Substitutions in a helical minibinder against MinC

The target was MinC from Pseudomonadota, a septum formation inhibitor that helps bacteria position their division site. The binding site was a face of short strands and loops, with hydrophobic side chains flanked by charged ones.

Target sequence: MESARAAGLAAAPDAPPARAEAPAAEVREVVREVVHEVEVVREVPVAGPGTVVVDKPLRSGQQVYARGADLVVMAVVSFGAEVIADGNIHVYAPLRGRAIAGARGNTEARIFSTCLEPQLVSIAGIYRTTETELPDNVRGKPAQVRLDGEKLLFEPLA

Starting binder: DKKKKKKKKEKRELEKAVKQLQKKVKKLKKKRKKLKKKDDESIDFMIKSLENMLKQFPKELKAGKLSPKTLRELFQFIYRRYQRLADEINQ

Co-folded model of the target and the binder:
């Protein structure tokens, strides 16, 4: 006779699928994180393409393409390896190979890495090789790459 | 010397390859236009993206600031983008 209600001794969190509280799932944690944005999560009713997660290191000659999706890489992207996504790319490890975000034209896509040392980065067809050194505040450090007009910006995360 | 001659030859080969690829992209663009009724703006963005890459690459060749290895890798990168686009259009 006990219902799932009994499990929520504290106030039931995101019980209804309403917009008032963090939507199910996945996003319930936004509420927990005290949403760095002021209030409850403002949900956009857009079906996301999903996220491809790669847990293994990528070696020279290997390639991963997250078609229609974001890509999260949890291991080293070595020199000569290539990671591609139609959406964003996150590399929580050294990014030493090539990263191509927004591969089908999304100019809002970004590339994030905890250690940015790439051979090449590209967003929506605008590319830059790093044979010319990156600034010291981003090279080998947590950084992001984003597109501003036709120029790639390299910015530290912290 | 031997290195200078090799570098000059590689540059000429890349210039030819770029021109051929530009023709291939122009062909894809025309094919895309004939398929007007297809409603996929991402293909149009991919074509524009390739055109931007092929506009940038000859400038890199002329500037002479990148090593021949880097230039080859860049061309291969651009060519792979073309192959993916061609596959999308041709099915």
């Amino acid at each position: 006779m006990e219902s799932a209600r009994a499990a929520g001794l504290a106030a039931a969190p995101d019980a209804p699928p309403a917009r008032a509280e963090a939507p199910a799932a996945e996003v319930r944690e936004v509420v927990r994180e005290v949403v760095h944005e002021v209030e409850v999560v403002r949900e956009v009713p857009v079906a996301g393409p999903g996220t491809v997660v790669v847990d293994k290191p990528l070696r020279s000659g290997q390639q991963v393409y997250a078609r229609g999706a974001d890509l999260v890489v949890m291991a080293v992207v070595s020199f000569g390896a290539e990671v591609i996504a139609d959406g964003n790319i996150h590399v929580y490890a050294p990014l030493r190979g090539r990263a191509i975000a927004g591969a089908r034209g999304n100019t809002e896509a970004r590339i994030f890495s905890t250690c940015l040392e790439p051979q090449l980065v590209s967003i929506a067809g605008i590319y830059r090789t790093t044979e010319t050194e990156l600034p010291d505040n981003v090279r080998g450090k947590p950084a992001q790459v984003r597109l501003d007009g036709e120029k790639l910006l390299f910015e530290p995360l912290a | 010397d031997k290195k200078k001659k090799k570098k000059k030859k590689e540059k000429r080969e890349l210039e030819k390859a770029v021109k051929q690829l530009q023709k291939k992209v122009k062909k894809l663009k025309k094919k895309r236009k004939k398929l007007k009724k297809k409603d996929d703006e991402s293909i149009d963005f991919m074509i524009k993206s390739l055109e931007n890459m092929l506009k940038q690459f000859p400038k890199e060749l002329k500037a002479g600031k990148l090593s021949p290895k880097t230039l080859r890798e860049l061309f291969q990168f651009i060519y792979r983008r073309y192959q993916r686009l061609a596959d999308e259009i041709n099915q």

All structures and outcomes here were computational predictions, and none was measured by experiment.

At the start, the binder's second helix ran along target R104, G125 and Y127. Its third helix covered target I100, L120 and T129 and formed salt bridges with target E82, R67 and R104. The loop between the helices hydrogen bonded to target E131. Each design was made from the running best, initially this starting binder, and compared with it.

The first design, F77->Y, R81->K and R84->K, scored below the start. Binder F77 had rested on target I100 and L120, R81 had only grazed the target, and R84 had hydrogen bonded to target Q63 and lain against Y65. The variant could not be placed reliably, so these chemically modest substitutions could not be judged separately.

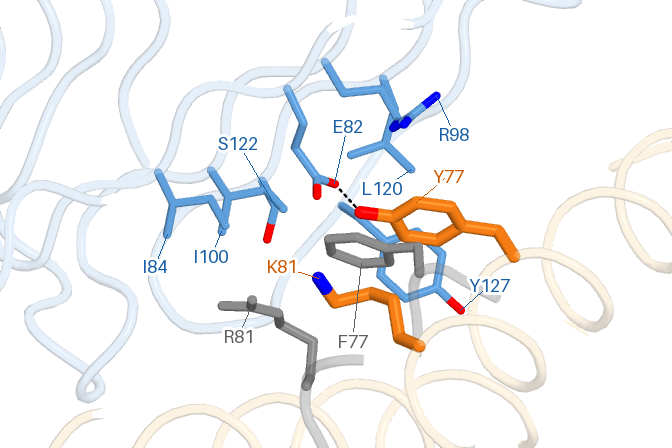
F77->Y and R81->K near target E82, I84, I100 and L120, with old side chains gray, new ones orange and target residues blue. Throughout, dashed lines are the polar contacts of just the one model drawn; a bond that most other predictions lack is treated as absent in the text.

With L74->Y and F77->L, the modelled interface deteriorated. Binder L74 had sat against target Y127 and T129, beside the patch under F77. Moving the aromatic ring one helical turn may have spoiled that fit, but there was no dependable model of the complex to show it.

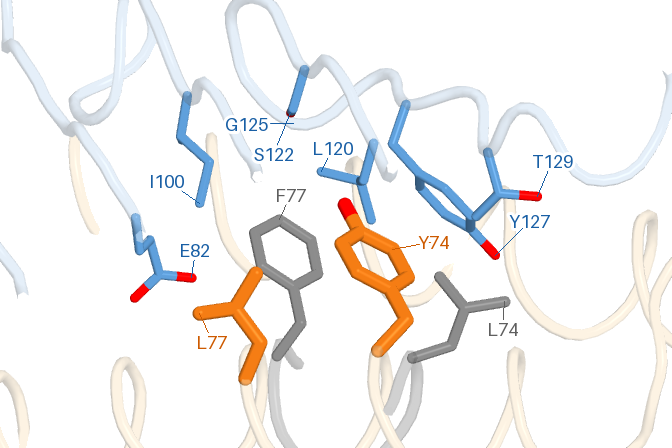
L74->Y and F77->L near target I100, L120, Y127 and T129.

The calculation disfavored S49->I, M53->Y and F77->Y. Binder S49 had hydrogen bonded to the backbone of target A124 and G125, and M53 had lain over G125 and Y127. All the replacements were larger, so crowding was plausible, though the variant's placement was too uncertain to tell.

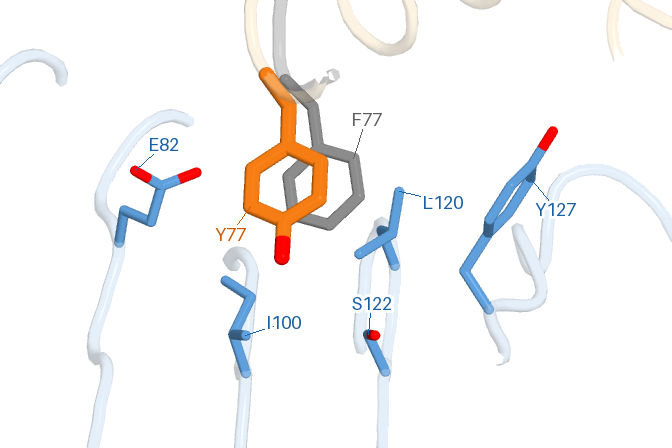
F77->Y, laid onto the earlier pose, near target I100, L120 and S122.

E73->D with L74->V scored above the start and became the running best. Binder E73 had only brushed target Q119, and D73 made no lasting contact. V74 kept target Y127 but let go of T129, while binder E60 gained a hydrogen bond and packing with Y127. The shorter side chains may have let the helices settle around that tyrosine.

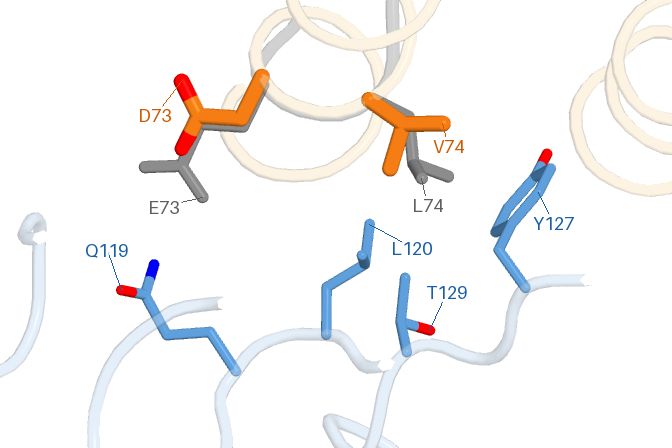
L74->V and E73->D near target Q119, L120, Y127 and T129.

S49->V scored about level with the running best and was not kept. Binder S49 by now made little contact with target A124 and G125, whereas valine nestled against both. The binder shifted, however, and its F45 lost target G105, perhaps cancelling the gain.

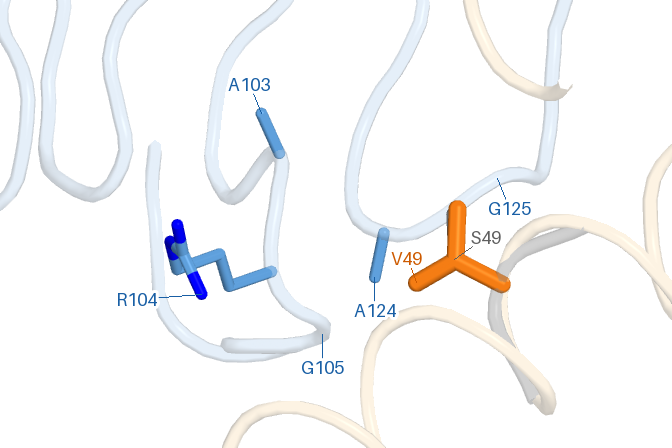
S49->V, with the old binder laid onto the new pose, near target A124 and G125.

I78->M was disfavored. Binder I78 had just reached target Y127, methionine made no persistent contact, and binder E60 lost its hydrogen bond to Y127. The isoleucine may have been supporting the arrangement around the tyrosine indirectly.

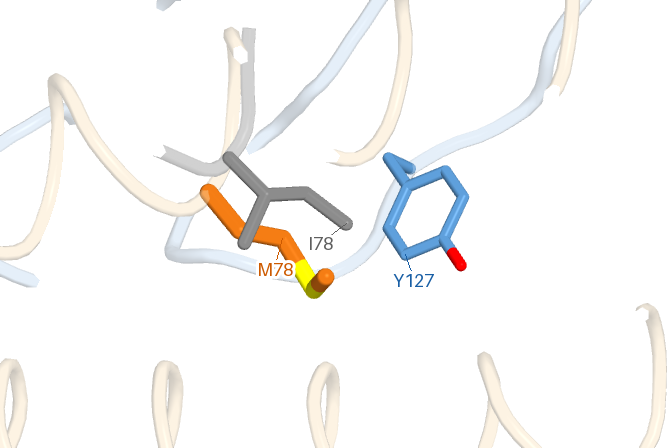
I78->M near target Y127.

The design with L66->K, F77->Y and E88->M scored below the running best. Binder K66 exchanged leucine's packing against target E131 for a hydrogen bond to T129. Y77 kept target I100 and L120 and hydrogen bonded to S122, but lost Y127. Neutral M88 could not replace glutamate's salt bridges to target R67 and R104, a likely cost that the new hydrogen bonds apparently did not repay.

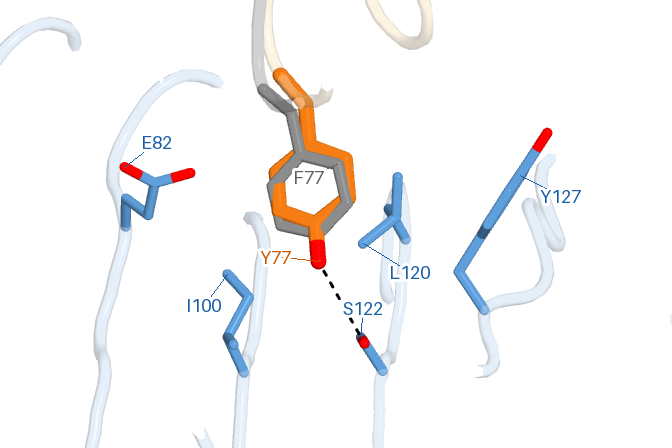
F77->Y near target I100, L120, S122 and Y127.

The modelled interface deteriorated with F45->S, M53->E and S67->T, and the binder moved. Binder S45 largely gave up the ring's contact with target R104 and G105, while T67 kept the hydrogen bonds to target E131 and added packing. E53 still lay over target G125 and Y127, putting a charge where methionine had offered a nonpolar surface. That was a reasonable suspect, though it was not tested alone.

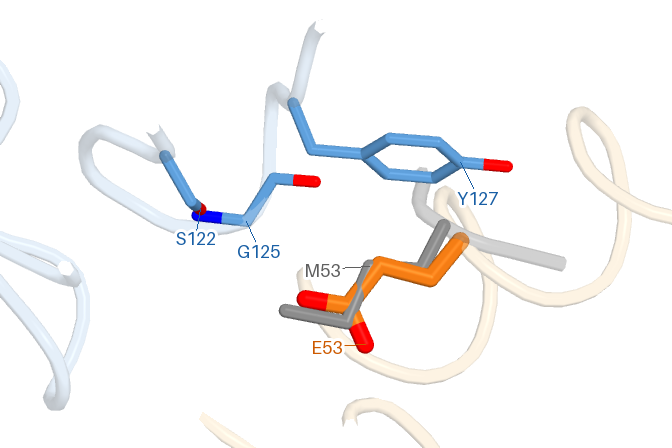
M53->E near target S122, G125 and Y127.

E60->Y, F77->H and R80->L scored far below the running best. Together they replaced the binder's glutamate that hydrogen bonded to target Y127, its hydrophobic ring over target I100 and L120, and its arginine paired with target E82. No trustworthy binding arrangement emerged, possibly because so much was disturbed at once.

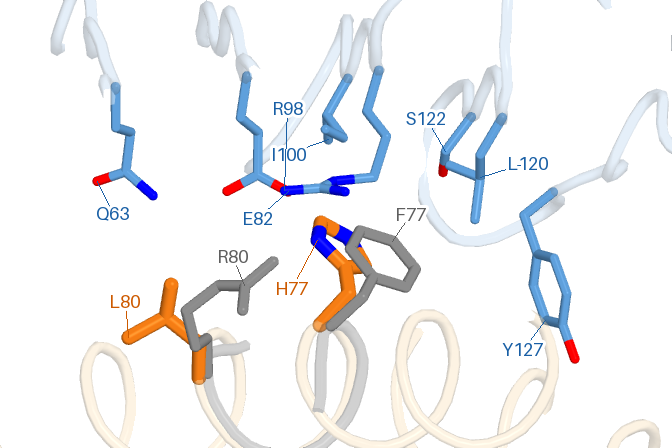
F77->H and R80->L, laid onto the earlier pose, near target E82, R98, I100 and L120.

The calculation disfavored M46->F, E60->P and R80->N. Binder F46 stayed against target R104 and added a backbone hydrogen bond, and binder F57 gained one to Y127. But P60, a poor helix former, lost target Y127, N80 lost the salt bridge to target E82, and binder S42 lost its hydrogen bond to R104. The losses seemingly outweighed the gains.

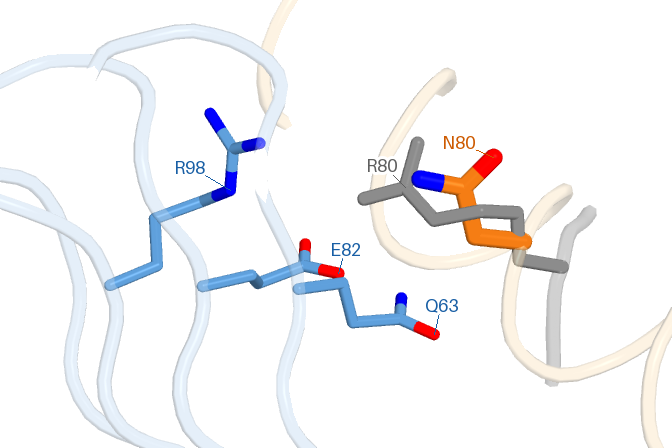
R80->N near target Q63, E82 and R98.

N52->K improved the modelled interface and was carried forward. Binder N52 had made no consistent contact, whereas the longer, positive lysine reached target E150 to form a salt bridge. Binder R81 also paired with target E82. With just one substitution, the gain belonged to the lysine, probably through its reach and charge.

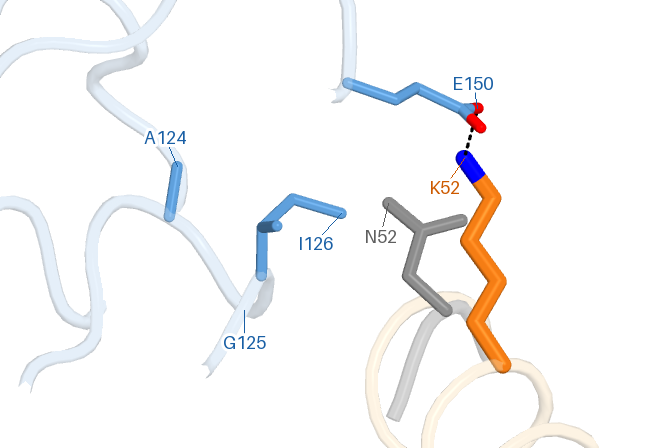
N52->K near target G125, I126 and E150.

S49->V, F57->L and F77->M together were favored, giving a new running best. In a shifted pose, binder V49 met target R104 and A124, L57 made a backbone hydrogen bond to Y127, and binder K52 settled against G125. Flexible M77 kept target I100 and L120 while releasing S122 and Y127, and binder F45 lost its packing. Valine alone had been neutral earlier, so the gain probably needed the other substitutions or the new background.

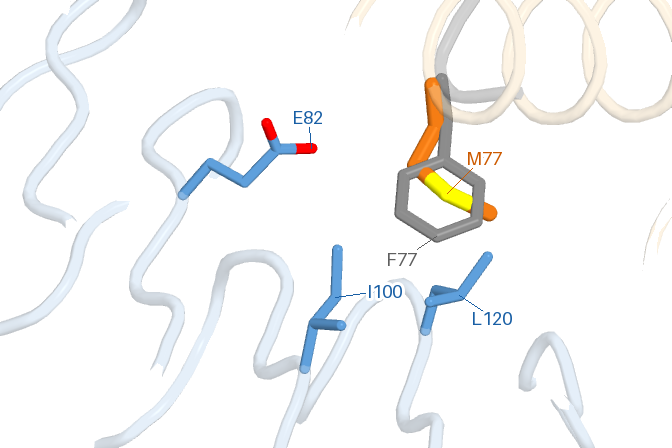
F77->M, with the old binder laid onto the new pose, near target E82, I100 and L120.

R80->E with Q83->N scored below the running best. Binder position 83 stayed clear of the target with either residue. At 80, the salt bridge to target E82 became a pairing of negative charges, and the binder shifted. Arginine had itself been near the positive target R98, but attraction to E82 seemed to matter more.

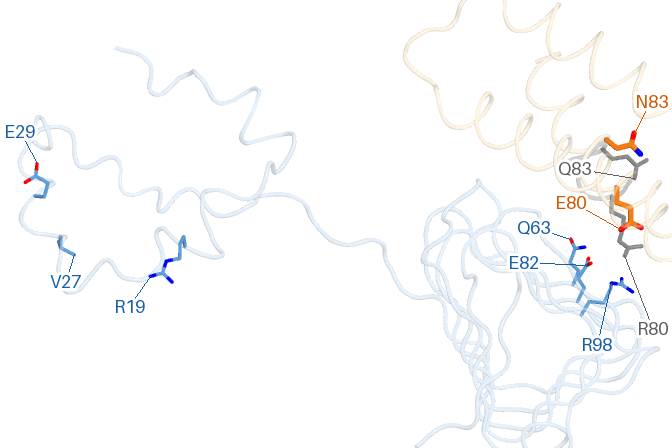
R80->E and Q83->N near target Q63, E82 and R98.

The modelled interface improved with F45->G and V74->T, and both were kept. Binder F45 had been making little contact, as did glycine, and T74 lay against target Y127 just as the similarly shaped valine had. The gains came elsewhere as the pose adjusted: binder V49 reached target G125, and binder R81 met target I84. Removing an underused ring may have allowed closer seating.

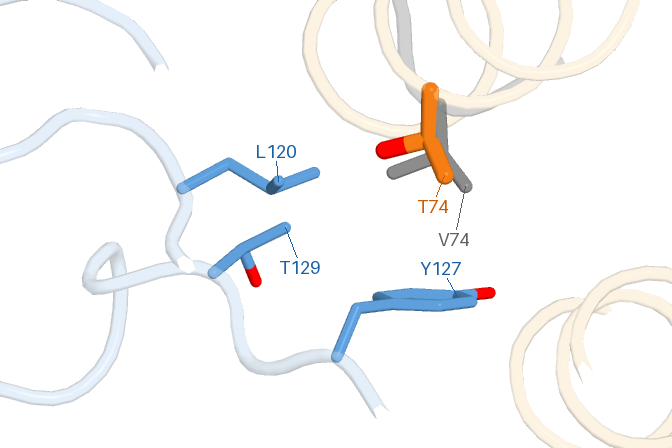
V74->T near target L120, Y127 and T129.

G45->D, T70->R and R81->Y were disfavored. Binder D45 hardly engaged target R104 despite its opposite charge. R70 traded threonine's packing with target T129 and hydrogen bond to E131 for a hydrogen bond to the Q119 backbone and packing against E131. Y81 left target I84 to hydrogen bond with the A103 backbone, and binder V49 lost R104. The lost packing may have cost more than the new bonds returned.

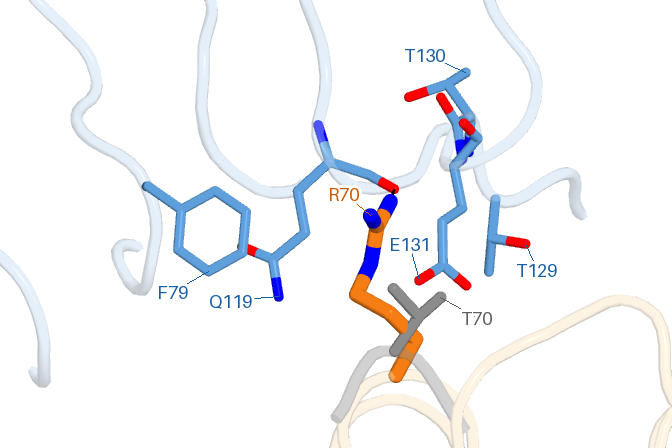
T70->R near target Q119, T129 and E131.

The best design overall combined F45->G, S49->V, N52->K, F57->L, E73->D, L74->T (by way of valine) and F77->M. It scored far above the start, with a confidently predicted interface.

Final binder: DKKKKKKKKEKRELEKAVKQLQKKVKKLKKKRKKLKKKDDESIDGMIKVLEKMLKQLPKELKAGKLSPKTLRDTFQMIYRRYQRLADEINQ

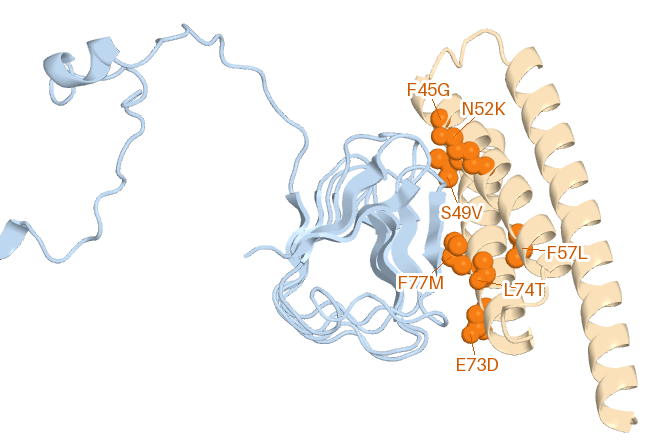
The whole final complex, with the target pale blue, the binder pale orange and side chains that differ from the start as orange spheres.

For this target, the predictions favored a binder that surrounded Y127, using a nonpolar M53, polar Q56 and E60, the backbone of L57 and a small branched residue at 74. Target I100 and L120 suited a hydrophobic side chain at binder 77, with methionine in the best design. The target's R104, A124 and G125 accommodated binder S42, M46 and a compact V49, with no need for bulk at 45. Lysine was favored at binder 52, although it ended against target G125 and I126 rather than paired with E150.

Around that center, the favored designs kept binder R80 opposite target E82, binder E88 opposite target R67 and R104, and small hydroxyl side chains at binder 67 and 70 beside target E131. Binder R81 and R84 lay against target I84 and Y65.

The predictions argued against methionine at 78 and, less directly, against a charge at 53, tyrosine or histidine at 77, and giving up E60, R80 or E88. Those latter substitutions were only tested in combinations, so their individual costs remained uncertain.